# Substitutions in a minibinder against a Rhodobacterales MORN repeat protein

The target was a MORN repeat protein from Rhodobacterales.

Target sequence: MRHFLCAAVAAFAATPLWAGELASGDEITSTISGNTVQGSMADGSAYTEFYDTDGTIKGADYTGAWRVEDDQMCFDYGEEENCWGVAIDGESVTWMNGDTADGTGTVVSGNPNEF

Starting binder sequence: QSYMDYIDFLDEEELEEVLEEMNKVKSSEGFKEFQIRFLEKMAEREGISQEELERMLRRIRSSPGSWPGSYYRFKARIKFKLEKLRKEKEQ

Here is the predicted structure of the unmutated complex.
């Protein structure tokens, strides 16, 4: 049986270009480790991910691995590791690929979704 | 709602077909073409209005791309769902 999900389309505008400096690796770790980010990528895909202190990414219906190296956050969902710079402004993060903002998110303390 | 959540409506055969299509994707442009085809199929199937579909497609077409991050995240979600469905058959 299939449920009809005619969910309202969230108006995810293109991610604004962030003018701030990229975070250091230590700032990334302090902000991300043991916390959750809820956000969207520039293509409109939404995500919620818990970044466990052991280097595990935990989503509702998938897992991955994360680590910080060379002032970048690296993600691996089972096939390839890819790395982004991170712009941090308070609880807001932007995943930077050079001058391009590939996605955004809001940091939430801990693991509220119990992933 | 993310277009990726439409995988919740797909059965094992449909997910295998989506994964086969994704495995042919080798570039950011290829991924955009895949996203457009996938979204058009899901929108028609799930009854999304033409106006809503057009808004979602404009966002995909105009984005600088989320390759390869969104690509690998979407594949992971599909593989996870497939594994779950296959285990249910082994009960």
């Amino acid at each position: 049986m299939r449920h009809f999900l005619c969910a309202a389309v969230a108006a995810f505008a293109a991610t604004p270009l962030w003018a701030g400096e990229l975070a250091s690796g230590d700032e990334i770790t302090s902000t991300i480790s043991g916390n959750t980010v809820q956000g969207s990528m520039a293509d409109g895909s939404a995500y919620t991910e818990f970044y466990d202190t052991d280097g595990t990414i935990k989503g509702a219906d998938y897992t991955g691995a994360w680590r910080v190296e060379d002032d970048q956050m690296c993600f691996d969902y089972g096939e390839e590791e890819n790395c982004w710079g991170v712009a941090i402004d308070g609880e807001s993060v932007t995943w930077m690929n050079g001058d391009t903002a590939d996605g955004t998110g809001t940091v939430v303390s801990g693991n509220p979704n119990e992933f | 709602q993310s277009y990726m959540d439409y995988i919740d409506f797909l059965d094992e055969e449909e997910l295998e077909e989506v994964l086969e299509e994704m495995n042919k994707v080798k570039s950011s442009e290829g991924f955009k073409e895949f996203q457009i085809r996938f979204l058009e199929k899901m929108a028609e199937r799930e009854g999304i209005s033409q106006e809503e579909l057009e808004r979602m497609l404009r966002r995909i077409r105009s984005s600088p791309g989320s390759w390869p991050g969104s690509y690998y995240r979407f594949k992971a979600r599909i593989k996870f769902k497939l594994e779950k469905l296959r285990k249910e058959k082994e009960q």

Every structure and change in binding described here was predicted by computation, and none was measured.

## 1. D11P

The first candidate replaced binder D11, a loop residue with no lasting contact with the target, by proline. The modelled interface was essentially unchanged, and the starting design was retained. Proline also made no steady contact, which suggested that this position contributed little to recognition.

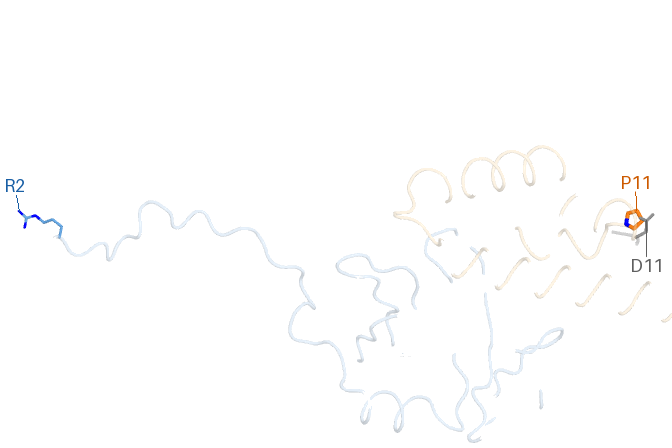
D11P is shown with target R2, with the old side chain in gray, the new one in orange and the target residue in blue. The close-ups each come from a single predicted structure, whose polar contacts are dashed; the text follows the consensus of the predictions, so the two can differ.

## 2. R77E

Binder R77, in helix 5, lay against target D61 and Y62 and formed a salt bridge with D61. When it became glutamate, the modelled interface deteriorated sharply, and the candidate was discarded. E77 still touched Y62, but the salt bridge vanished, as did the contact of binder S63 with target A42. The likely cause was that attraction to D61 had turned into repulsion.

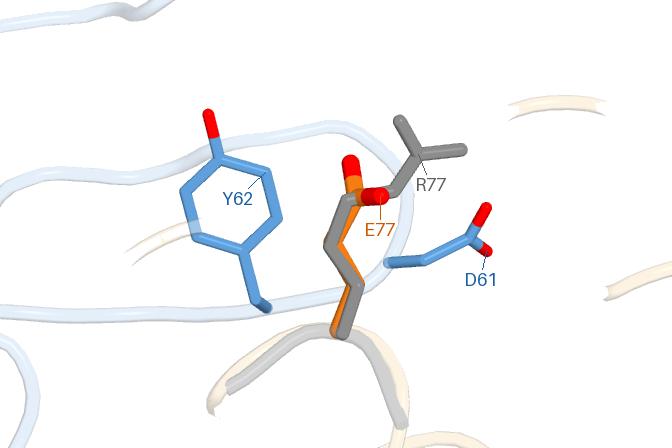
R77E is shown with target D61 and Y62.

## 3. Y72R

Arginine replaced binder Y72, which reached from helix 5 to target E79 and E80 and hydrogen-bonded to the latter. The substitution was expected neither to help nor to hurt, and was not kept. R72 formed salt bridges with both glutamates and a hydrogen bond to target N82. Charged groups are costly to remove from water, so the new pairings may only have compensated for the lost aromatic packing.

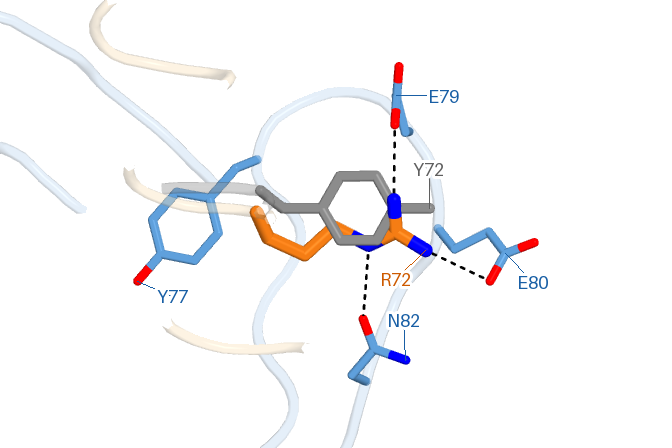
Y72R appears with target Y77, E79, E80 and N82.

## 4. S70L

Binder S70, in helix 5, hydrogen-bonded to target D43 and S45. With leucine in its place the modelled interface deteriorated, so serine stayed. L70 rested against target M41 and S45 without those hydrogen bonds, and binder M4, S63 and S66 lost packing against target S45, A42 and D43, respectively. The site appeared to suit a small hydroxyl group better than a bulky hydrocarbon.

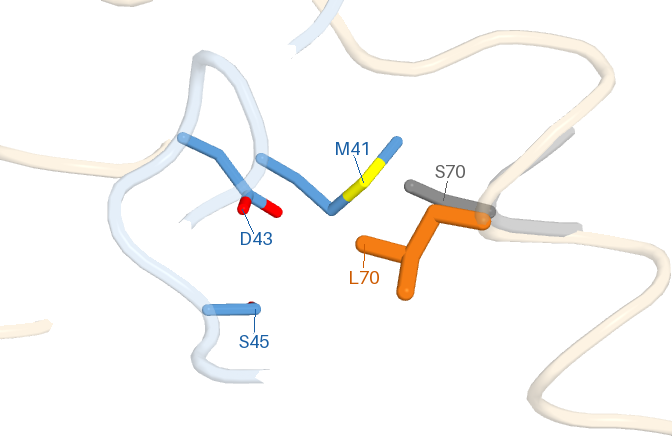
S70L is drawn with target M41, D43 and S45.

## 5. F9L

Binder F9, in helix 1, had no persistent partner on the target and was changed to leucine. Predicted binding stayed about level, and the substitution was dropped. L9 likewise did not engage the target. A hydrogen bond appeared between binder R59 and the backbone of target A42, without evident benefit.

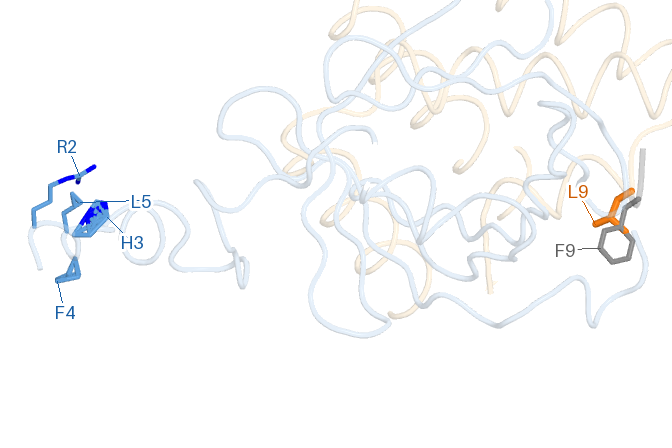
F9L is shown with target R2, H3, F4 and L5.

## 6. S66G and G69I

This candidate combined S66G, in a binder loop, with G69I, in helix 5. S66 had touched target M41 and D43 and hydrogen-bonded to the backbones of A42, D43 and D102, whereas G69 only grazed target W84. The modelled interface improved, and the candidate became the best design so far.

I69 settled against target M41, F75, Y77 and W84, while G66 kept only marginal contact with D43. Binder R73 shifted its packing from target Y62 to Y77. Covering the hydrophobic cluster plausibly outweighed the lost hydrogen bonds, although this candidate could not separate the two substitutions.

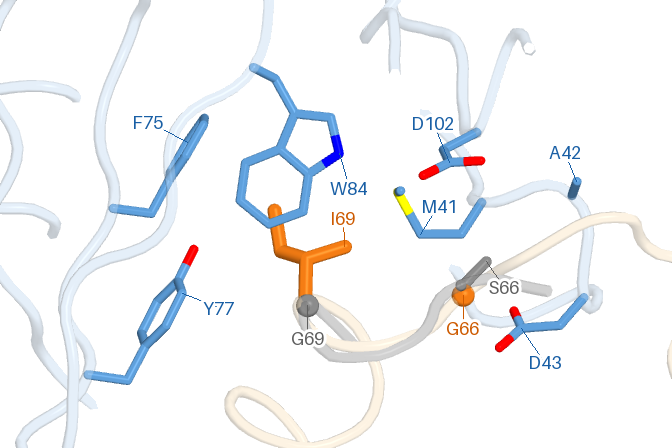
S66G and G69I appear with target M41, A42, D43, F75, Y77, W84 and D102.

## 7. S70D

Binder S70, the hydrogen-bonding partner of target D43 and S45, next became aspartate. This was expected to hurt binding and was not adopted. D70 touched target M41 and bonded to the backbone of A42 instead. Despite some new packing nearby, binder Y3 and M4 lost target S45, and binder S2 lost its hydrogen bond to the backbone of target A46. A negative charge near D43 was probably unfavorable, but the fault shared with leucine was the loss of serine's hydrogen bonds.

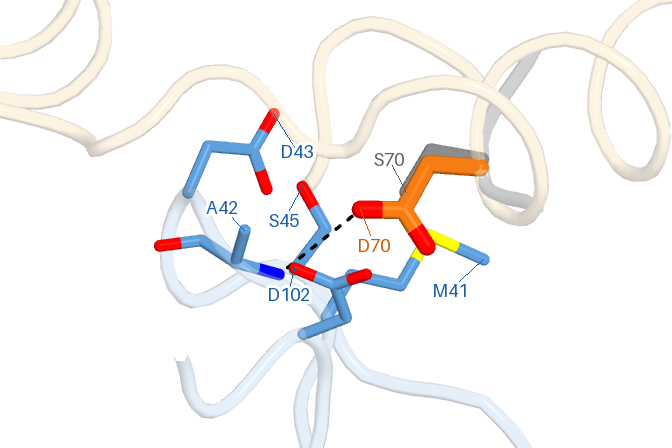
S70D is shown with target M41, A42, D43, S45 and D102.

## 8. R59S and K75Y

Serine replaced binder R59, which lay against target D43 and G44 from helix 4, and tyrosine replaced binder K75, which formed a salt bridge with target E79 from helix 5. Together they made the modelled interface deteriorate, and neither was kept. S59 scarcely reached the target, and Y75 touched E79 without pairing with its charge. Removing positive charge beside an acidic surface was a plausible cause, though either substitution could have been responsible.

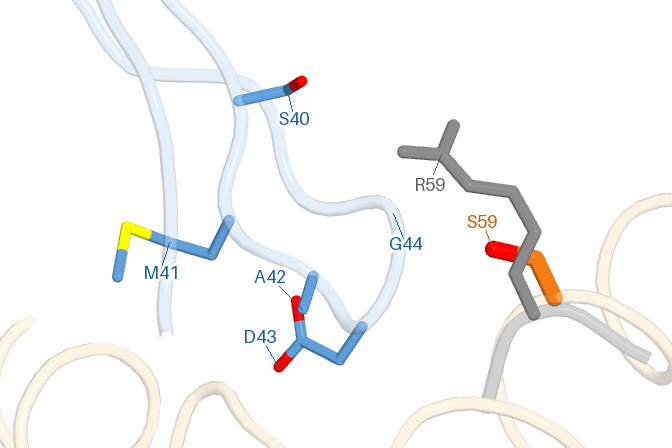
R59S is drawn with target S40, M41, A42, D43 and G44.

## 9. I69S

Binder I69, nestled among target M41, F75, Y77 and W84, was changed to serine. The modelled interface deteriorated, and isoleucine was retained. S69 reached only W84, and binder R73 moved its packing from target Y77 back to Y62. Because G66 was still present, this comparison supported a contribution from the hydrophobic side chain at position 69 itself.

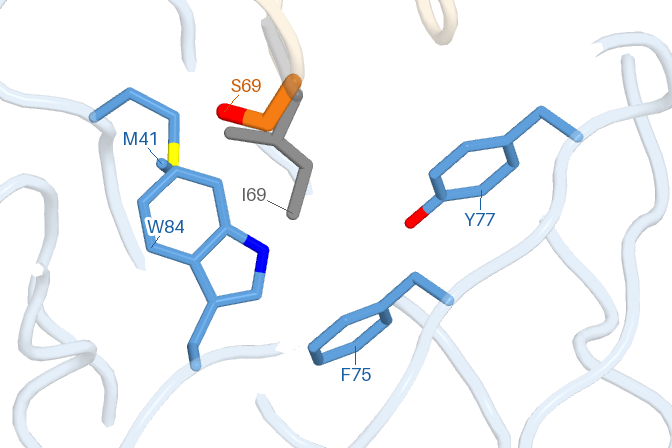
I69S appears with target M41, F75, Y77 and W84.

## 10. P68S

Binder P68, in the loop before helix 5, leaned on target N82 and W84. Substituting serine was expected to help, and this candidate became the best design so far. S68 hydrogen-bonded to target D102. Elsewhere, binder Y3 gained packing and a hydrogen bond with target D43, while binder S2 and S63 lost bonds to the target backbone. Serine offered a donor that proline lacked, and may also have let the loop settle more comfortably.

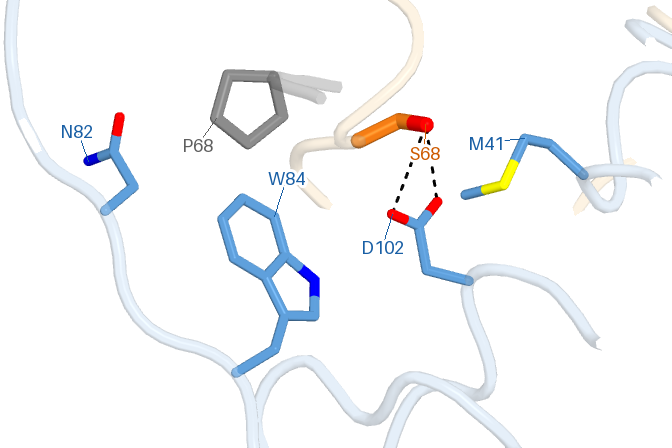
P68S is shown with target M41, N82, W84 and D102.

## 11. P64S

Another binder loop proline, P64, touched target A42 and T100 and was also changed to serine. The modelled interface neither improved nor deteriorated appreciably, so proline stayed. S64 merely brushed target T100 and A101, suggesting that the original packing had contributed little.

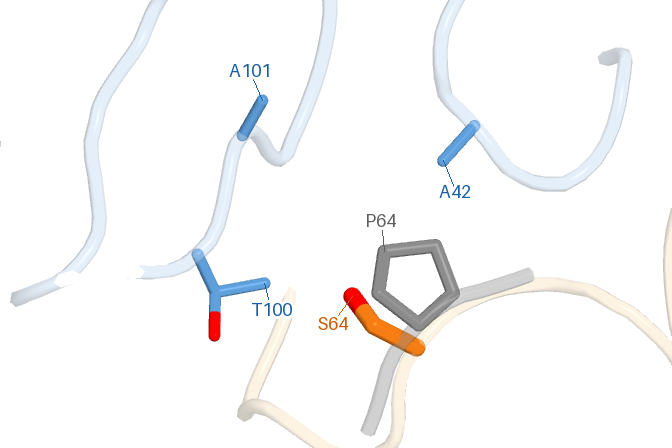
P64S is drawn with target A42, T100 and A101.

## 12. R59S

Binder R59, now resting on target G44, was replaced by serine alone. Little effect on binding was predicted, and the substitution was not carried forward. S59 made only glancing contact with target A42, D43 and G44, so arginine seemed dispensable. This pointed toward K75Y as the liability in candidate 8, with the caveat that the binder had since acquired P68S.

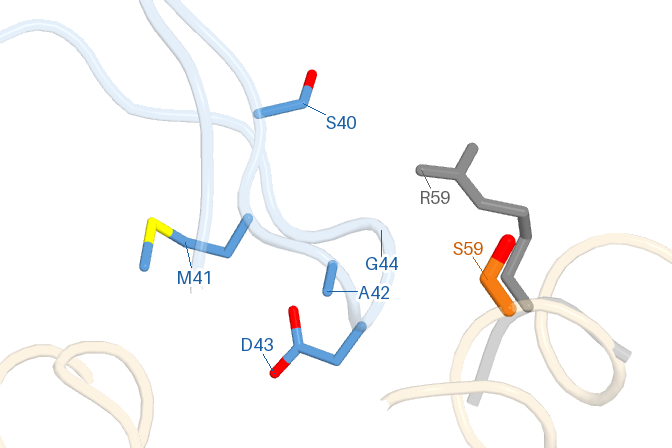
R59S appears with target S40, M41, A42, D43 and G44.

## 13. R59K and I69V

Two conservative binder substitutions came together, R59K beside target G44 and I69V in the hydrophobic cluster. By now I69 touched target W95 as well as M41, F75, Y77 and W84, and its backbone hydrogen-bonded to D102. The pair was expected to hurt and was rejected.

K59 preserved the G44 contact, but V69 kept only M41 and W84. Binder Y3 also lost target D43, and binder W67 lost its backbone bond to target N97. Since position 59 had tolerated serine, valine's shorter reach was the likelier cause, although it was not tested alone.

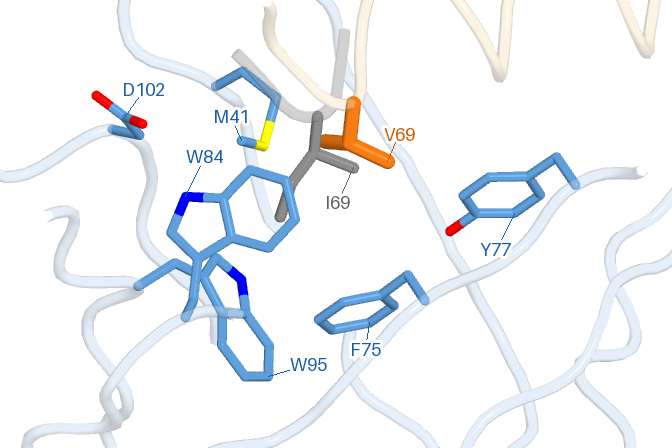
I69V is shown with target M41, F75, Y77, W84, W95 and D102.

## 14. W67N and I69S

Binder loop residue W67, whose backbone bonded to target N97, became asparagine, while I69, in the hydrophobic cluster, became serine. The modelled interface deteriorated, leaving the best design so far in place. N67 touched target M41 and bonded to the backbone of D102, but S69 retained only W84. Binder S68 switched its hydrogen bond from target D102 to N82. The new loop contacts apparently could not make up for losing isoleucine.

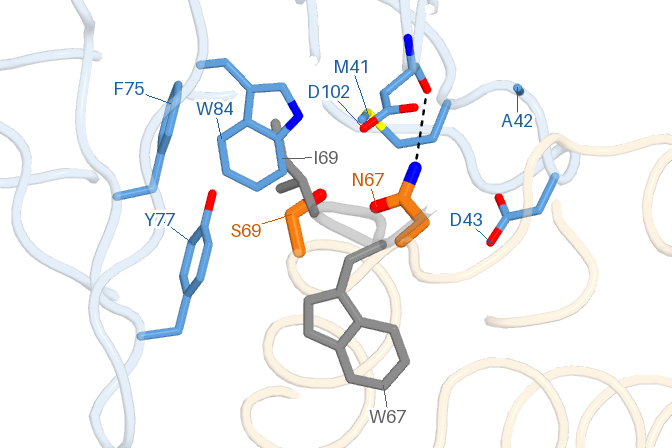
W67N and I69S appear with target M41, A42, D43, F75, Y77, W84 and D102.

## 15. W67F and I69G

Here phenylalanine replaced binder W67, the partner of target N97, and glycine replaced I69 at the cluster around target W84. This combination was expected to hurt binding and was set aside. F67 hardly reached W84, G69 only skimmed M41 and W84, and binder S68 lost its bond to target D102. Vacating the cluster probably mattered, though a cost from W67F could not be excluded.

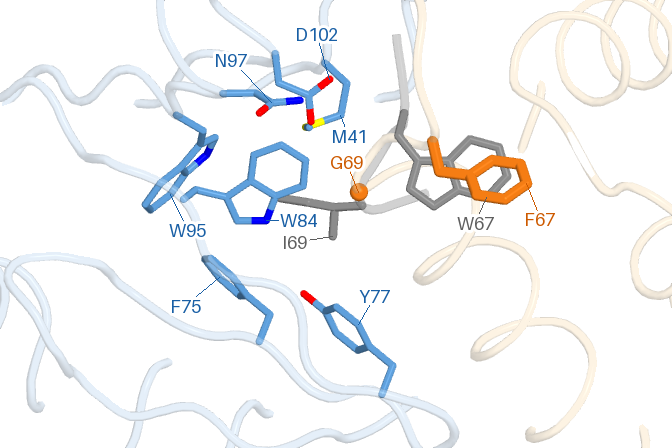
W67F and I69G are drawn with target M41, F75, Y77, W84, W95, N97 and D102.

## 16. W67P and I69G

The same binder residues, W67 bonded to target N97 and I69 lodged in the cluster, became proline and glycine. The modelled interface deteriorated, and both substitutions were discarded. P67 made scant contact with target W84, and binder S68 again lost target D102. G69 kept the backbone hydrogen bond to D102 but none of the packing, suggesting that this bond alone was insufficient. Proline's own effect was not isolated.

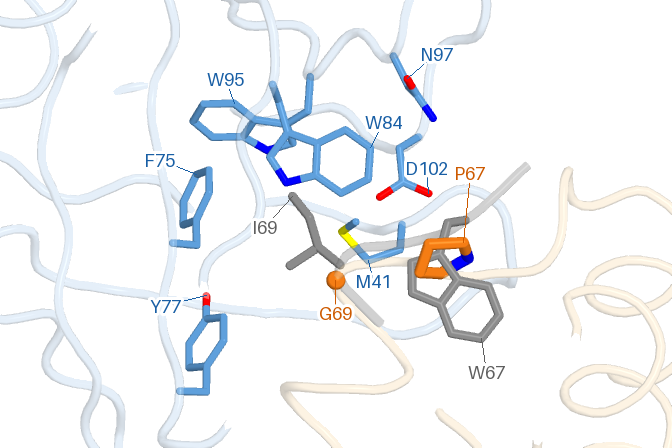
W67P and I69G are shown with target M41, F75, Y77, W84, W95, N97 and D102.

## 17. S2D

Binder S2, in the N-terminal loop, lay only loosely against target G44, S45 and A46. With aspartate there, the modelled interface improved, and the candidate became the best design so far. D2 fitted against G44 and S45 and hydrogen-bonded to the backbone of A46. That bond had come and gone with serine, so aspartate may have secured the terminus more firmly to this target strand.

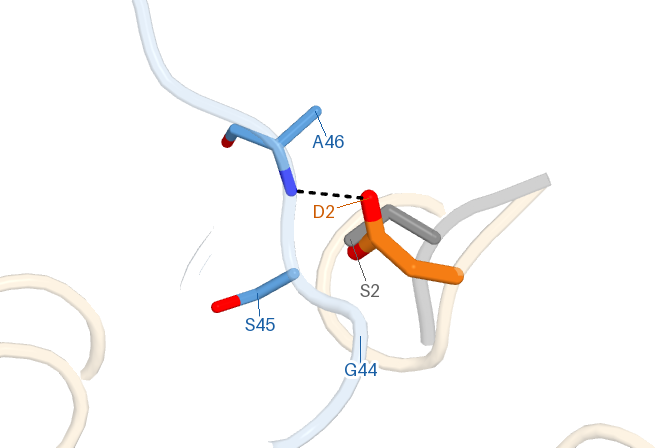
S2D appears with target G44, S45 and A46.

## 18. R59Y

Tyrosine replaced binder R59, which at this stage touched target G44 and hydrogen-bonded to the backbone of M41. The predicted effect was neutral, and arginine remained. Y59 lay against target D43 and G44 without the hydrogen bond, and binder Y72 lost contact with target W84. As with serine, the position appeared tolerant of quite different chemistry.

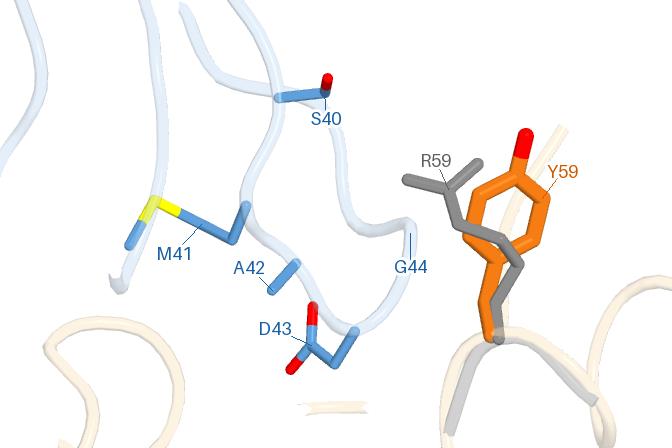
R59Y is drawn with target S40, M41, A42, D43 and G44.

## 19. F80T

Binder F80, in helix 5, spanned target D61, Y62 and T63 and was changed to threonine. The modelled interface held about steady, and the substitution was not adopted. T80 touched only D61; binder K75 gained packing against target E79, while binder Y72 lost target W84. The contacts did not clearly explain why losing the ring cost so little.

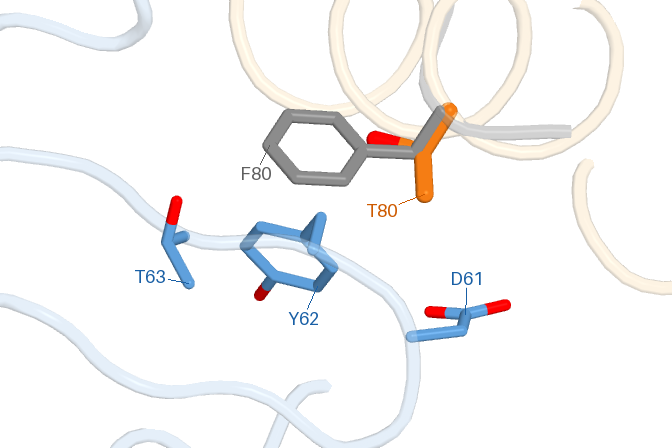
F80T is shown with target D61, Y62 and T63.

## The final design and what the predictions favored

The best design overall was candidate 17, which carried S2D, S66G, P68S and G69I. Its modelled interface was greatly improved over the start and was predicted with confidence.

Final binder sequence: QDYMDYIDFLDEEELEEVLEEMNKVKSSEGFKEFQIRFLEKMAEREGISQEELERMLRRIRSSPGGWSISYYRFKARIKFKLEKLRKEKEQ

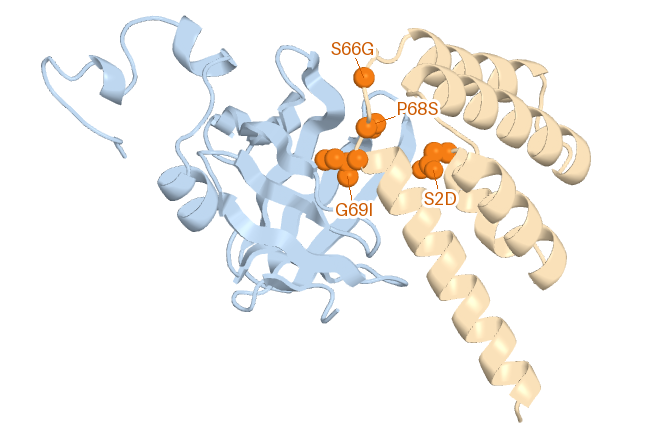
The whole final complex is shown with the target in pale blue, the binder in pale orange and the side chains that differ from the start as orange spheres.

The predictions favored a hydrophobic side chain at binder position 69 with enough reach to meet target M41, F75, Y77, W84 and W95. Isoleucine served this purpose, and every candidate that replaced it with something smaller fared worse. On either side, small hydroxyl-bearing residues were preferred, with binder S68 bonding to target D102 and binder S70 to target D43 and S45. Aspartate was favored at binder position 2, where it met the target backbone at A46.

Further along helix 5, positive charges complemented the acidic target surface. Binder R77 paired with target D61, R73 with target E49, and K75 and K79 with target E79. The evidence was strongest for R77 and indirect for K75, while R73 and K79 were never varied. Binder positions 9, 11, 59, 64, 72 and 80 tolerated the single substitutions tried, without gain.

The changes to avoid, by these predictions, were shrinking the side chain at position 69, placing bulk or negative charge at 70, probably removing the charge at 75, and above all setting an acidic residue at 77 opposite target D61.